# Shaping a minibinder against an ankyrin repeat protein

The starting design is a helical minibinder of 91 residues that rests mainly on its sixth helix, with support from helices 2 and 5. It sits against a largely helical site on its target, ankyrin repeat and SOCS box protein 12-like isoform X3 from Adelges cooleyi. Every structure and outcome here is predicted, and none comes from measurement.

Target sequence, possibly one domain of the protein: MLCNYAEQLEDSICGMSSEVEEICAAASSNGHLECLKYLHENGCPWNETTTLNAVSYGHLECLRYAIQNGCPYDTEKVEIALFEMYAEKK

Starting design: NNKMKKLAKELLKKLEKKAKKSEYAQKAIKSIKKVIDKMSEKDAKLIIKMLENEEAPEEKDFYQKLFNESSSEDAKRVIRKIFFIIVIILQ

Predicted structure:
Amino acid sequence: MLCNYAEQLEDSICGMSSEVEEICAAASSNGHLECLKYLHENGCPWNETTTLNAVSYGHLECLRYAIQNGCPYDTEKVEIALFEMYAEKK
Amino acid sequence: NNKMKKLAKELLKKLEKKAKKSEYAQKAIKSIKKVIDKMSEKDAKLIIKMLENEEAPEEKDFYQKLFNESSSEDAKRVIRKIFFIIVIILQ
């Protein structure tokens, strides 16, 4: 798991992939917090897709990590999705 | 009514200090303070209850109850913003 994301990052750094931001987004969508942390700490860029994936797939820990570490996000979308995620657990 | 809004603003100032590192929280609280002036006394009391209770996510029924009891869309929007600050920014 972590080795696969690390390999993807190395390939992107070497210019073998033009969609490097999808690596963080994938870790976020799958709820792989430790992988997301590794990727970010090693320079993997991220965008609003990383944040949106975290909340859309219900991965609160990935969402919190991304927000707290400066990942961009659409504030209104995430506010609504977060609250609805909690409401659905009723 | 005026006392409830003053208390809400004082509690928001405390939250603002706790979240001073968050640009989102600073902007959100500034917006919330403006909305507080237009709120009904009922909705302002709900916001005060929320601000006095900064408990962990396992208190989800508490926050949902406050949301459902609120009567205006502005109050519901404020509840969602405060929830985000408590759950995401401060944790």

On binder helix 6, F84 and I88 cover a hydrophobic patch around target I67 and L82. Binder F83 lies against target L82, F83 and Y86 (both chains have a phenylalanine at 83). Binder R80 runs along target E79, I80 and F83, while binder K81 forms a salt bridge with target E79. From the supporting helices, binder F67 meets target F83, and binder Y24 hydrogen-bonds to target E79.

Each design is made from, and compared with, the best so far, called the incumbent. Residues belong to the binder unless labelled as the target's.

## 1. K81→N

K81→N is predicted to impair binding. Asparagine still reaches target E79, but a neutral hydrogen bond replaces the salt bridge, and F84 loses contact with target V78. A positive charge probably suits this acidic neighbor better.

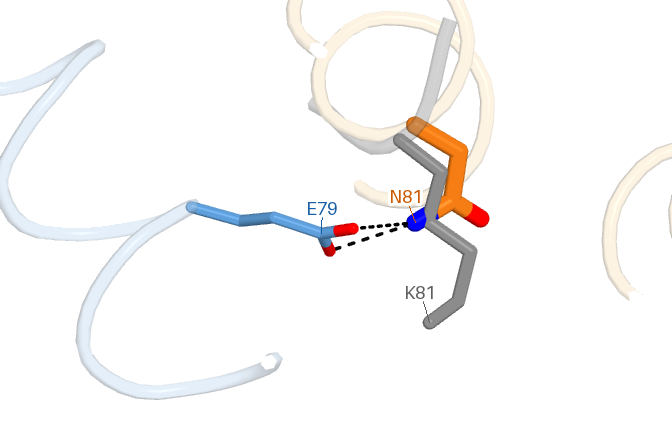
K81→N beside target E79, with the old side chain gray, the new one orange and target residues blue. Throughout, dashed lines are the polar contacts of just the one model drawn; the text follows the consensus of the predictions, so the two can differ.

## 2. P57→I + R80→Y + K81→H + I88→Q

Together, these substitutions underperform severely in silico. The model cannot place the binder reliably, so there are no new contacts to read. Plausible causes include losing the arginine at 80, weakening the charge at 81 and putting a polar amide where I88 met hydrophobic target residues, but their effects cannot be separated.

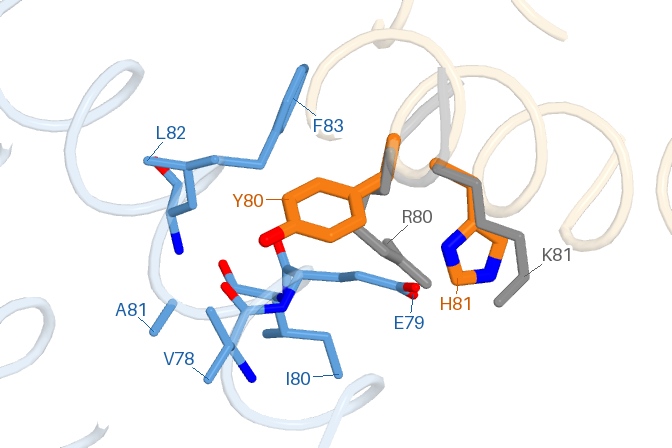
R80→Y and K81→H laid onto the incumbent's pose, with target residues V78 through F83.

## 3. Q91→N

Q91→N leaves predicted binding about the same. The terminal glutamine rests on target R64, whereas the shorter asparagine only grazes target R64 and Q68. That contact seems to contribute little, and the starting design remains the incumbent.

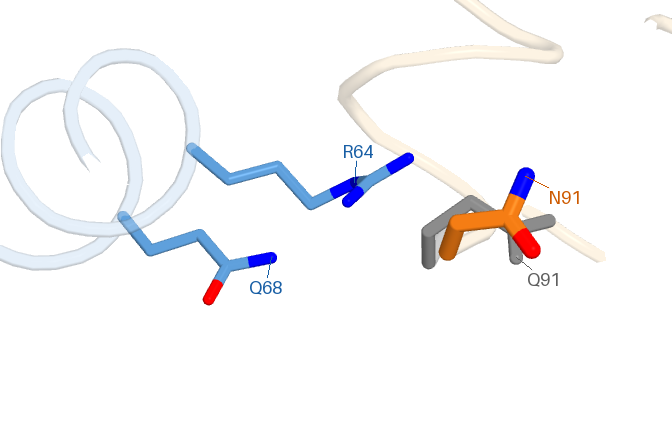
Q91→N with target R64 and Q68.

## 4. D61→Q

D61→Q is expected neither to help nor to hurt, and is not kept. Aspartate only brushes target K90, and glutamine finds no lasting partner. Opposite charges that meet so loosely apparently offer little to lose.

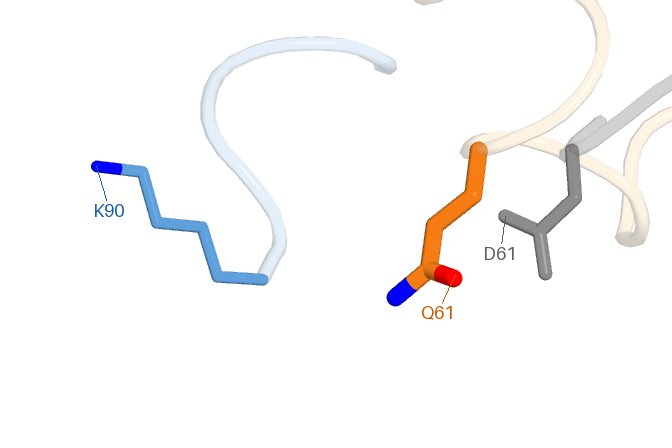
D61→Q near target K90.

## 5. F67→V

With F67→V, the design is less likely to bind, by the model. Both side chains touch target F83, so the partner is unchanged. Valine is smaller and lacks a ring, however, and probably covers that aromatic surface less well.

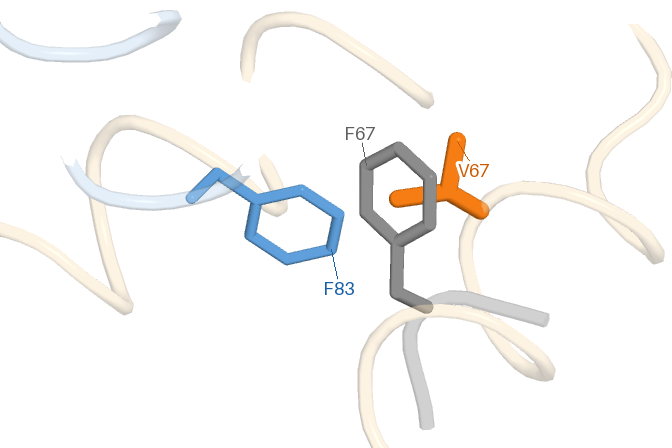
F67→V against target F83.

## 6. P57→V + K60→S + Q64→R + F67→M

This combination performs about level with the incumbent in silico and is not carried forward. V57 loses proline's faint contact with target Y86. Where K60 lay against target Y86 and K89, serine only skims target Y86 and A87. R64 keeps the contact with target A87, and M67 the one with target F83.

Elsewhere, E58 gains a salt bridge to target R64 and a contact with target Y86, while binder I79 and F83 part from target F83. The gains and losses may cancel.

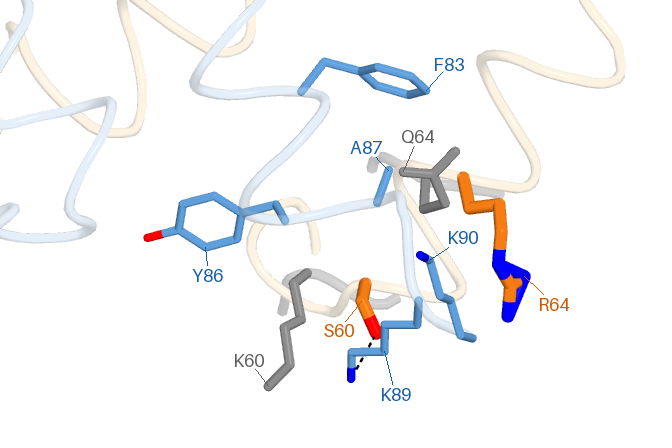
K60→S and Q64→R with target F83, Y86, A87, K89 and K90.

## 7. R80→K + F83→W + I89→V + Q91→L

These four substitutions are predicted to destabilize the complex greatly, and no dependable binding arrangement emerges. Tryptophan may be too bulky for the space beside target L82, F83 and Y86, or lysine may fail to reproduce arginine's packing despite sharing its charge. Neither explanation is tested alone.

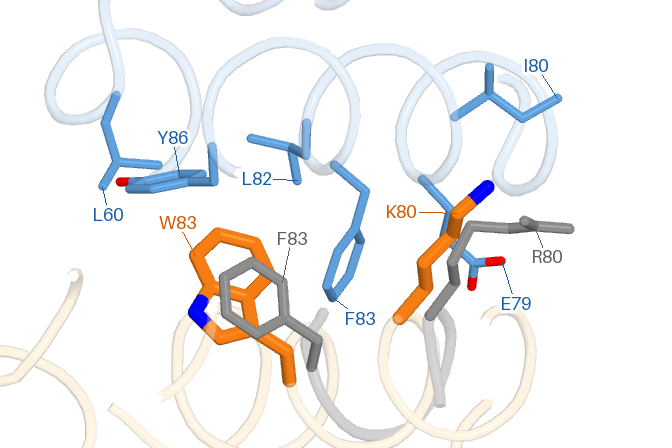
F83→W and R80→K with target L60, E79, I80, L82, F83 and Y86.

## 8. K60→E + N68→S + V87→Y + I88→D

This set is expected to hurt badly. I88 had nestled among target L63, R64, I67 and L82. Aspartate forms a salt bridge with target R64 and still touches target L82, but gives up the other two. Y87 loses valine's backbone hydrogen bond to target R64 and makes only glancing contact. E60 gains a backbone hydrogen bond with target Y86, and position 68 stays off the interface.

A charge in a hydrophobic patch is a likely contributor, since stripping water from a carboxylate can cost more than a salt bridge returns.

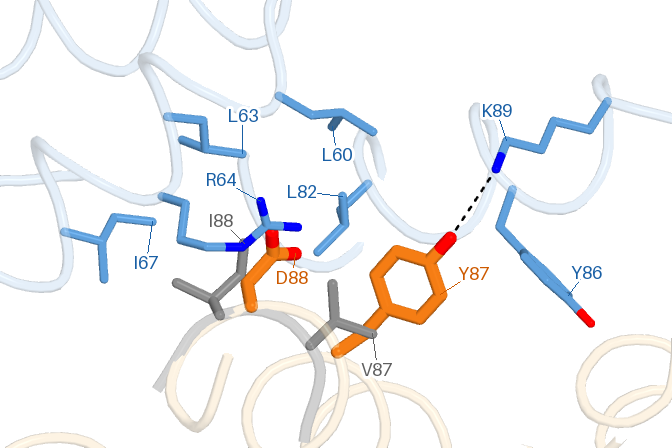
I88→D and V87→Y with target residues including L63, R64, I67, L82 and Y86.

## 9. F83→H

F83→H is predicted to improve binding, and this design becomes the incumbent. Histidine meets the same target residues as phenylalanine: L82, F83 and Y86. Meanwhile, F84 loses target Y73 and I88 loses target I67, so the contacts do not explain the gain. A smaller, more polar ring may simply suit this spot.

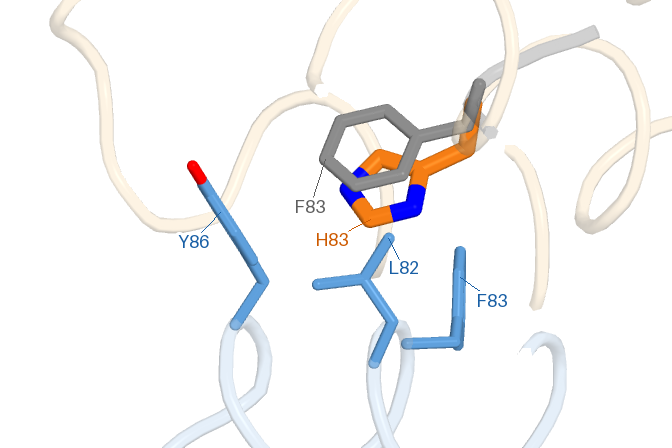
Binder F83→H with target L82, F83 and Y86.

## 10. K81→R

Adding K81→R makes no appreciable difference to predicted binding, so the incumbent stands. Arginine preserves the salt bridge to target E79 and also lies against that residue. F84 regains target Y73, while Y24 stops packing against target E79. Either positive side chain appears adequate here.

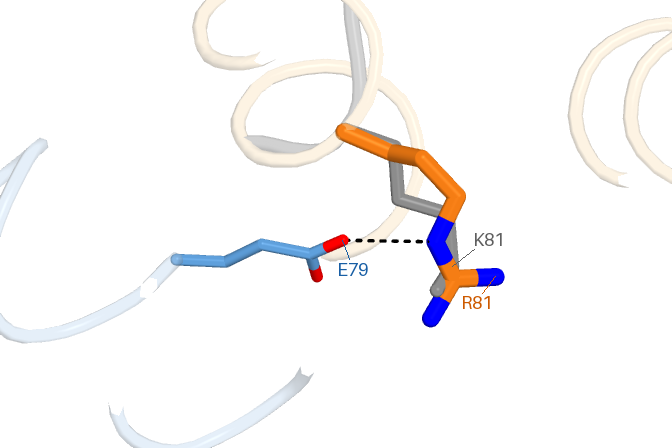
K81→R beside target E79.

## 11. Y24→L + K60→S + Q64→R + K81→R

This design outperforms the incumbent in silico, and all four substitutions are carried forward. L24 trades tyrosine's contacts with target T75 and E79 for packing against target Y73. S60 gives up a salt bridge that K60 makes with target E88 in the previous incumbent. R64 stays on target A87, though near the like charge of target K90, and R81 holds the bridge to target E79. Elsewhere, P57, F84 and I88 gain contact with target Y86, Y73 and I67, respectively.

The other three substitutions have appeared in neutral designs, which makes Y24→L a tempting explanation. The backgrounds differ, though, so the credit belongs to the group.

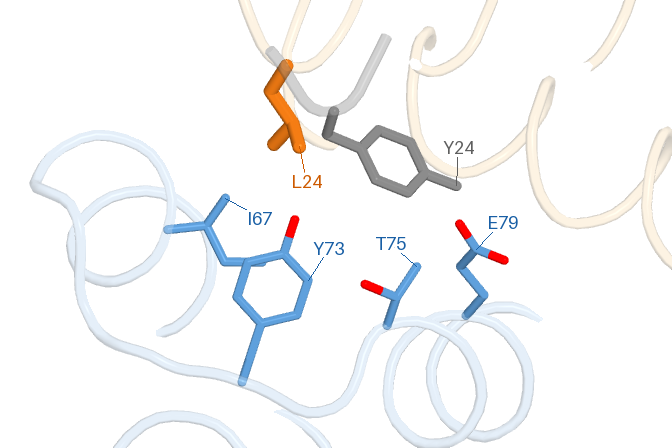
Y24→L with target I67, Y73, T75 and E79.

## 12. R64→T + F67→M + R80→P + F84→M

By the model, this combination is far less likely to bind, and it yields no trustworthy placement. Proline lacks the backbone NH that a helix uses for hydrogen bonding and may distort helix 6. Methionine also removes the broad ring at 84. This design alone cannot apportion the damage.

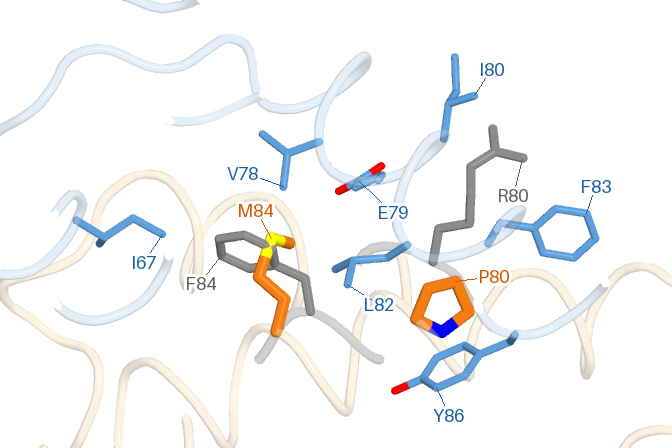
F84→M and R80→P with target I67, V78, E79, I80, L82, F83 and Y86.

## 13. F84→Q

F84→Q alone is predicted to impair binding severely. Phenylalanine had touched target I67, Y73, V78, E79 and L82, and with glutamine the binder has no convincing position. A flexible polar amide is presumably a poor replacement in this mostly hydrophobic pocket, which points to F84 as an anchor.

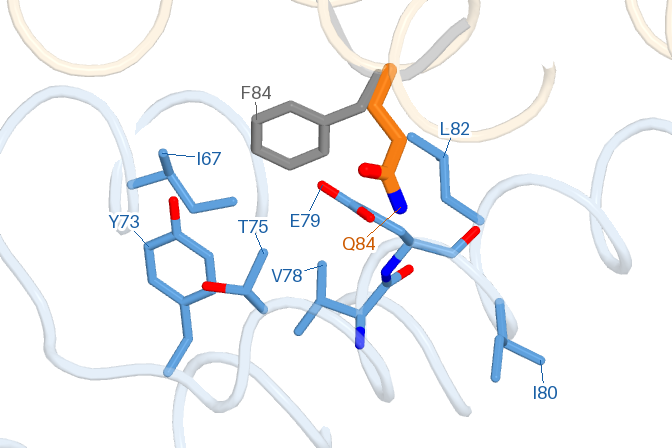
F84→Q laid onto the incumbent's pose, with target residues including I67, Y73, V78, E79 and L82.

## 14. L24→F + R64→A + F67→L + R80→E

These substitutions underperform by a wide margin in silico. F24 shifts from target Y73 to target T75, while A64 and L67 keep their predecessors' partners, target A87 and F83. E80 retains target F83 but loses target E79 and I80, and P57 comes off target Y86. Placing glutamate near acidic target E79 may account for part of the loss.

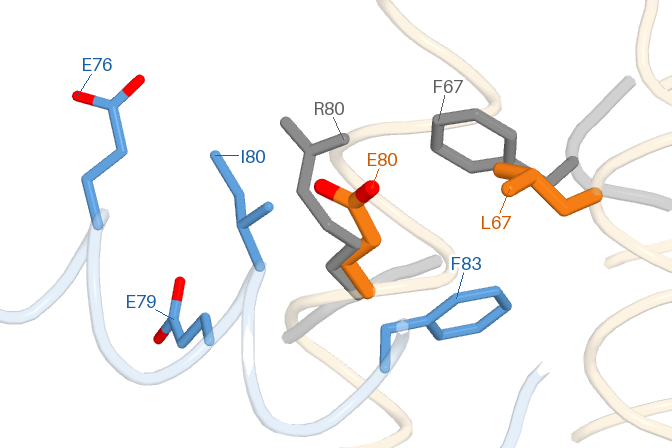
R80→E and F67→L with target E76, E79, I80 and F83.

## 15. R80→E

By itself, R80→E is expected to hurt. Glutamate still lies along target I80 and F83 but leaves target E79, consistent with charge repulsion. R77 picks up a salt bridge to target E79, perhaps compensating in part. The loss is smaller than in design 14, suggesting that the other substitutions there add to the harm.

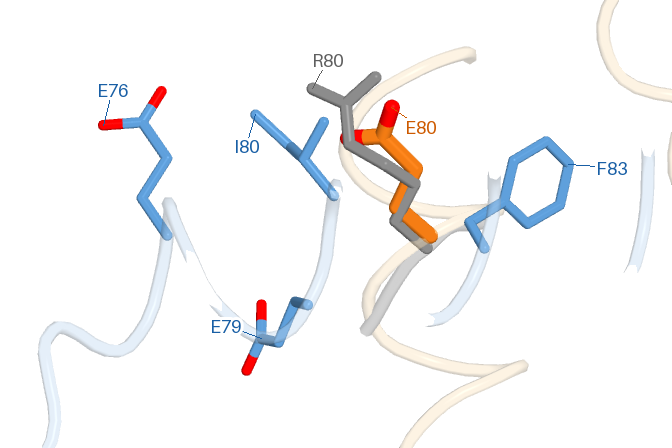
R80→E with target E76, E79, I80 and F83.

## 16. P57→L

P57→L is predicted to stabilize the complex and joins the incumbent. Leucine, in helix 4, actually touches target Y86 less than proline did. The gains lie elsewhere: Y63 meets target Y86, I89 makes a backbone hydrogen bond with target Q68, and Q91 rests on target R64. In exchange, I79 and H83 lose target F83, and V87 loses target L82. The benefit may therefore be indirect, arising from a shift in how the binder sits.

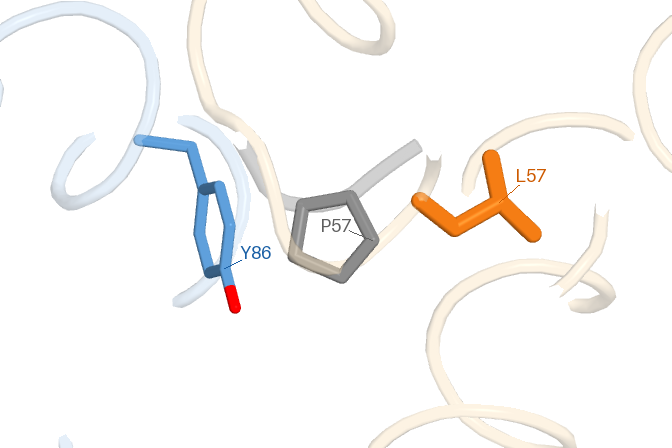
P57→L near target Y86.

## 17. R80→P

With R80→P, predicted binding is sharply impaired. Arginine had spanned target E79, I80 and F83, and the proline variant cannot be positioned with any certainty. Glutamate at this position was less damaging, so disruption of the helix probably adds to the cost of losing the side chain. This substitution could also be enough to explain design 12.

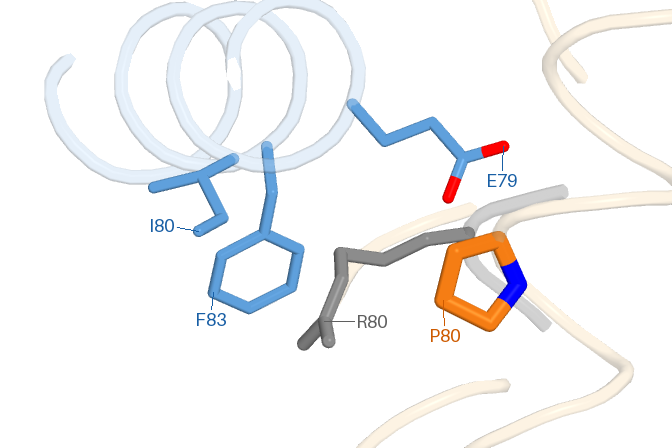
R80→P with target E79, I80 and F83.

## 18. K17→E

K17→E leaves the design about as likely to bind, by the model, and is not kept. Neither side chain on helix 1 makes sustained contact with the target, which probably explains why reversing the charge is tolerated. A new hydrogen bond between E58 and target Y86 brings no evident benefit.

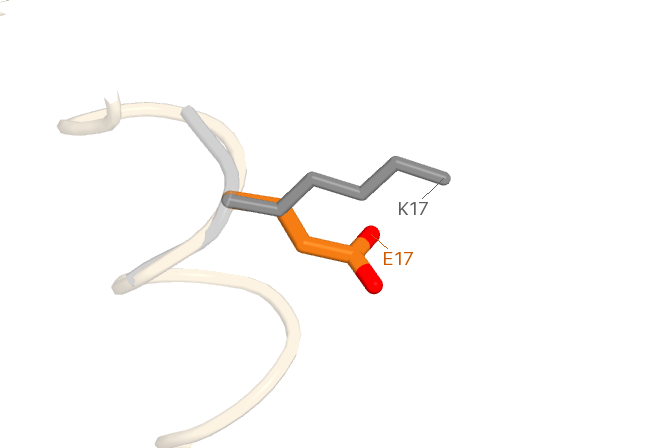
K17→E, with no target residue close enough to be drawn.

## The final design

Design 16 is the overall best and far outperforms the start in silico. It carries Y24→L + P57→L + K60→S + Q64→R + K81→R + F83→H, and its interface is predicted with confidence.

Final sequence: NNKMKKLAKELLKKLEKKAKKSELAQKAIKSIKKVIDKMSEKDAKLIIKMLENEEALEESDFYRKLFNESSSEDAKRVIRRIHFIIVIILQ

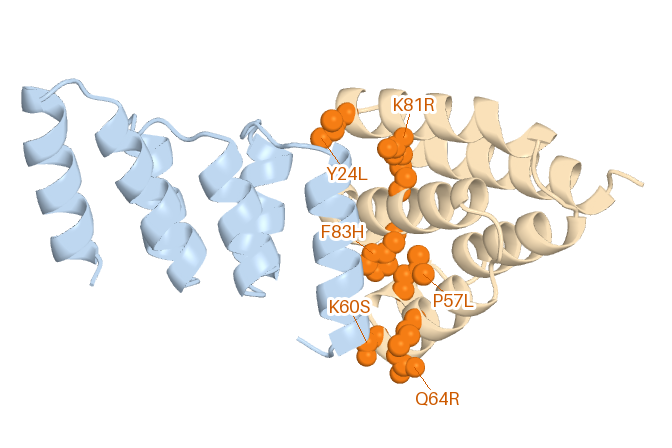
The final complex, with the target pale blue, the binder pale orange and side chains that differ from the start as orange spheres.

## What this target wants from a binder

The predictions favor an intact helix 6 that presents hydrophobic side chains to the patch around target I67, V78 and L82. Phenylalanine at 84 has the clearest support. Isoleucine at 88 also looks important, though it was changed only in combinations. Beside target E79, the model prefers arginine at 80 and a positive residue, lysine or arginine, at 81. At 83, histidine is favored over phenylalanine.

Around this core, the predictions favor phenylalanine over valine at 67, against target F83, and leucine over proline at 57. L24, S60 and R64 are supported only as a group with R81. Peripheral positions 17, 61 and 91 tolerate the single substitutions tried.

The predictions argue against proline or a negative charge at 80, loss of the positive charge at 81, and polar replacements at 84 and probably 88. A new salt bridge should not be assumed to make up for lost hydrophobic packing.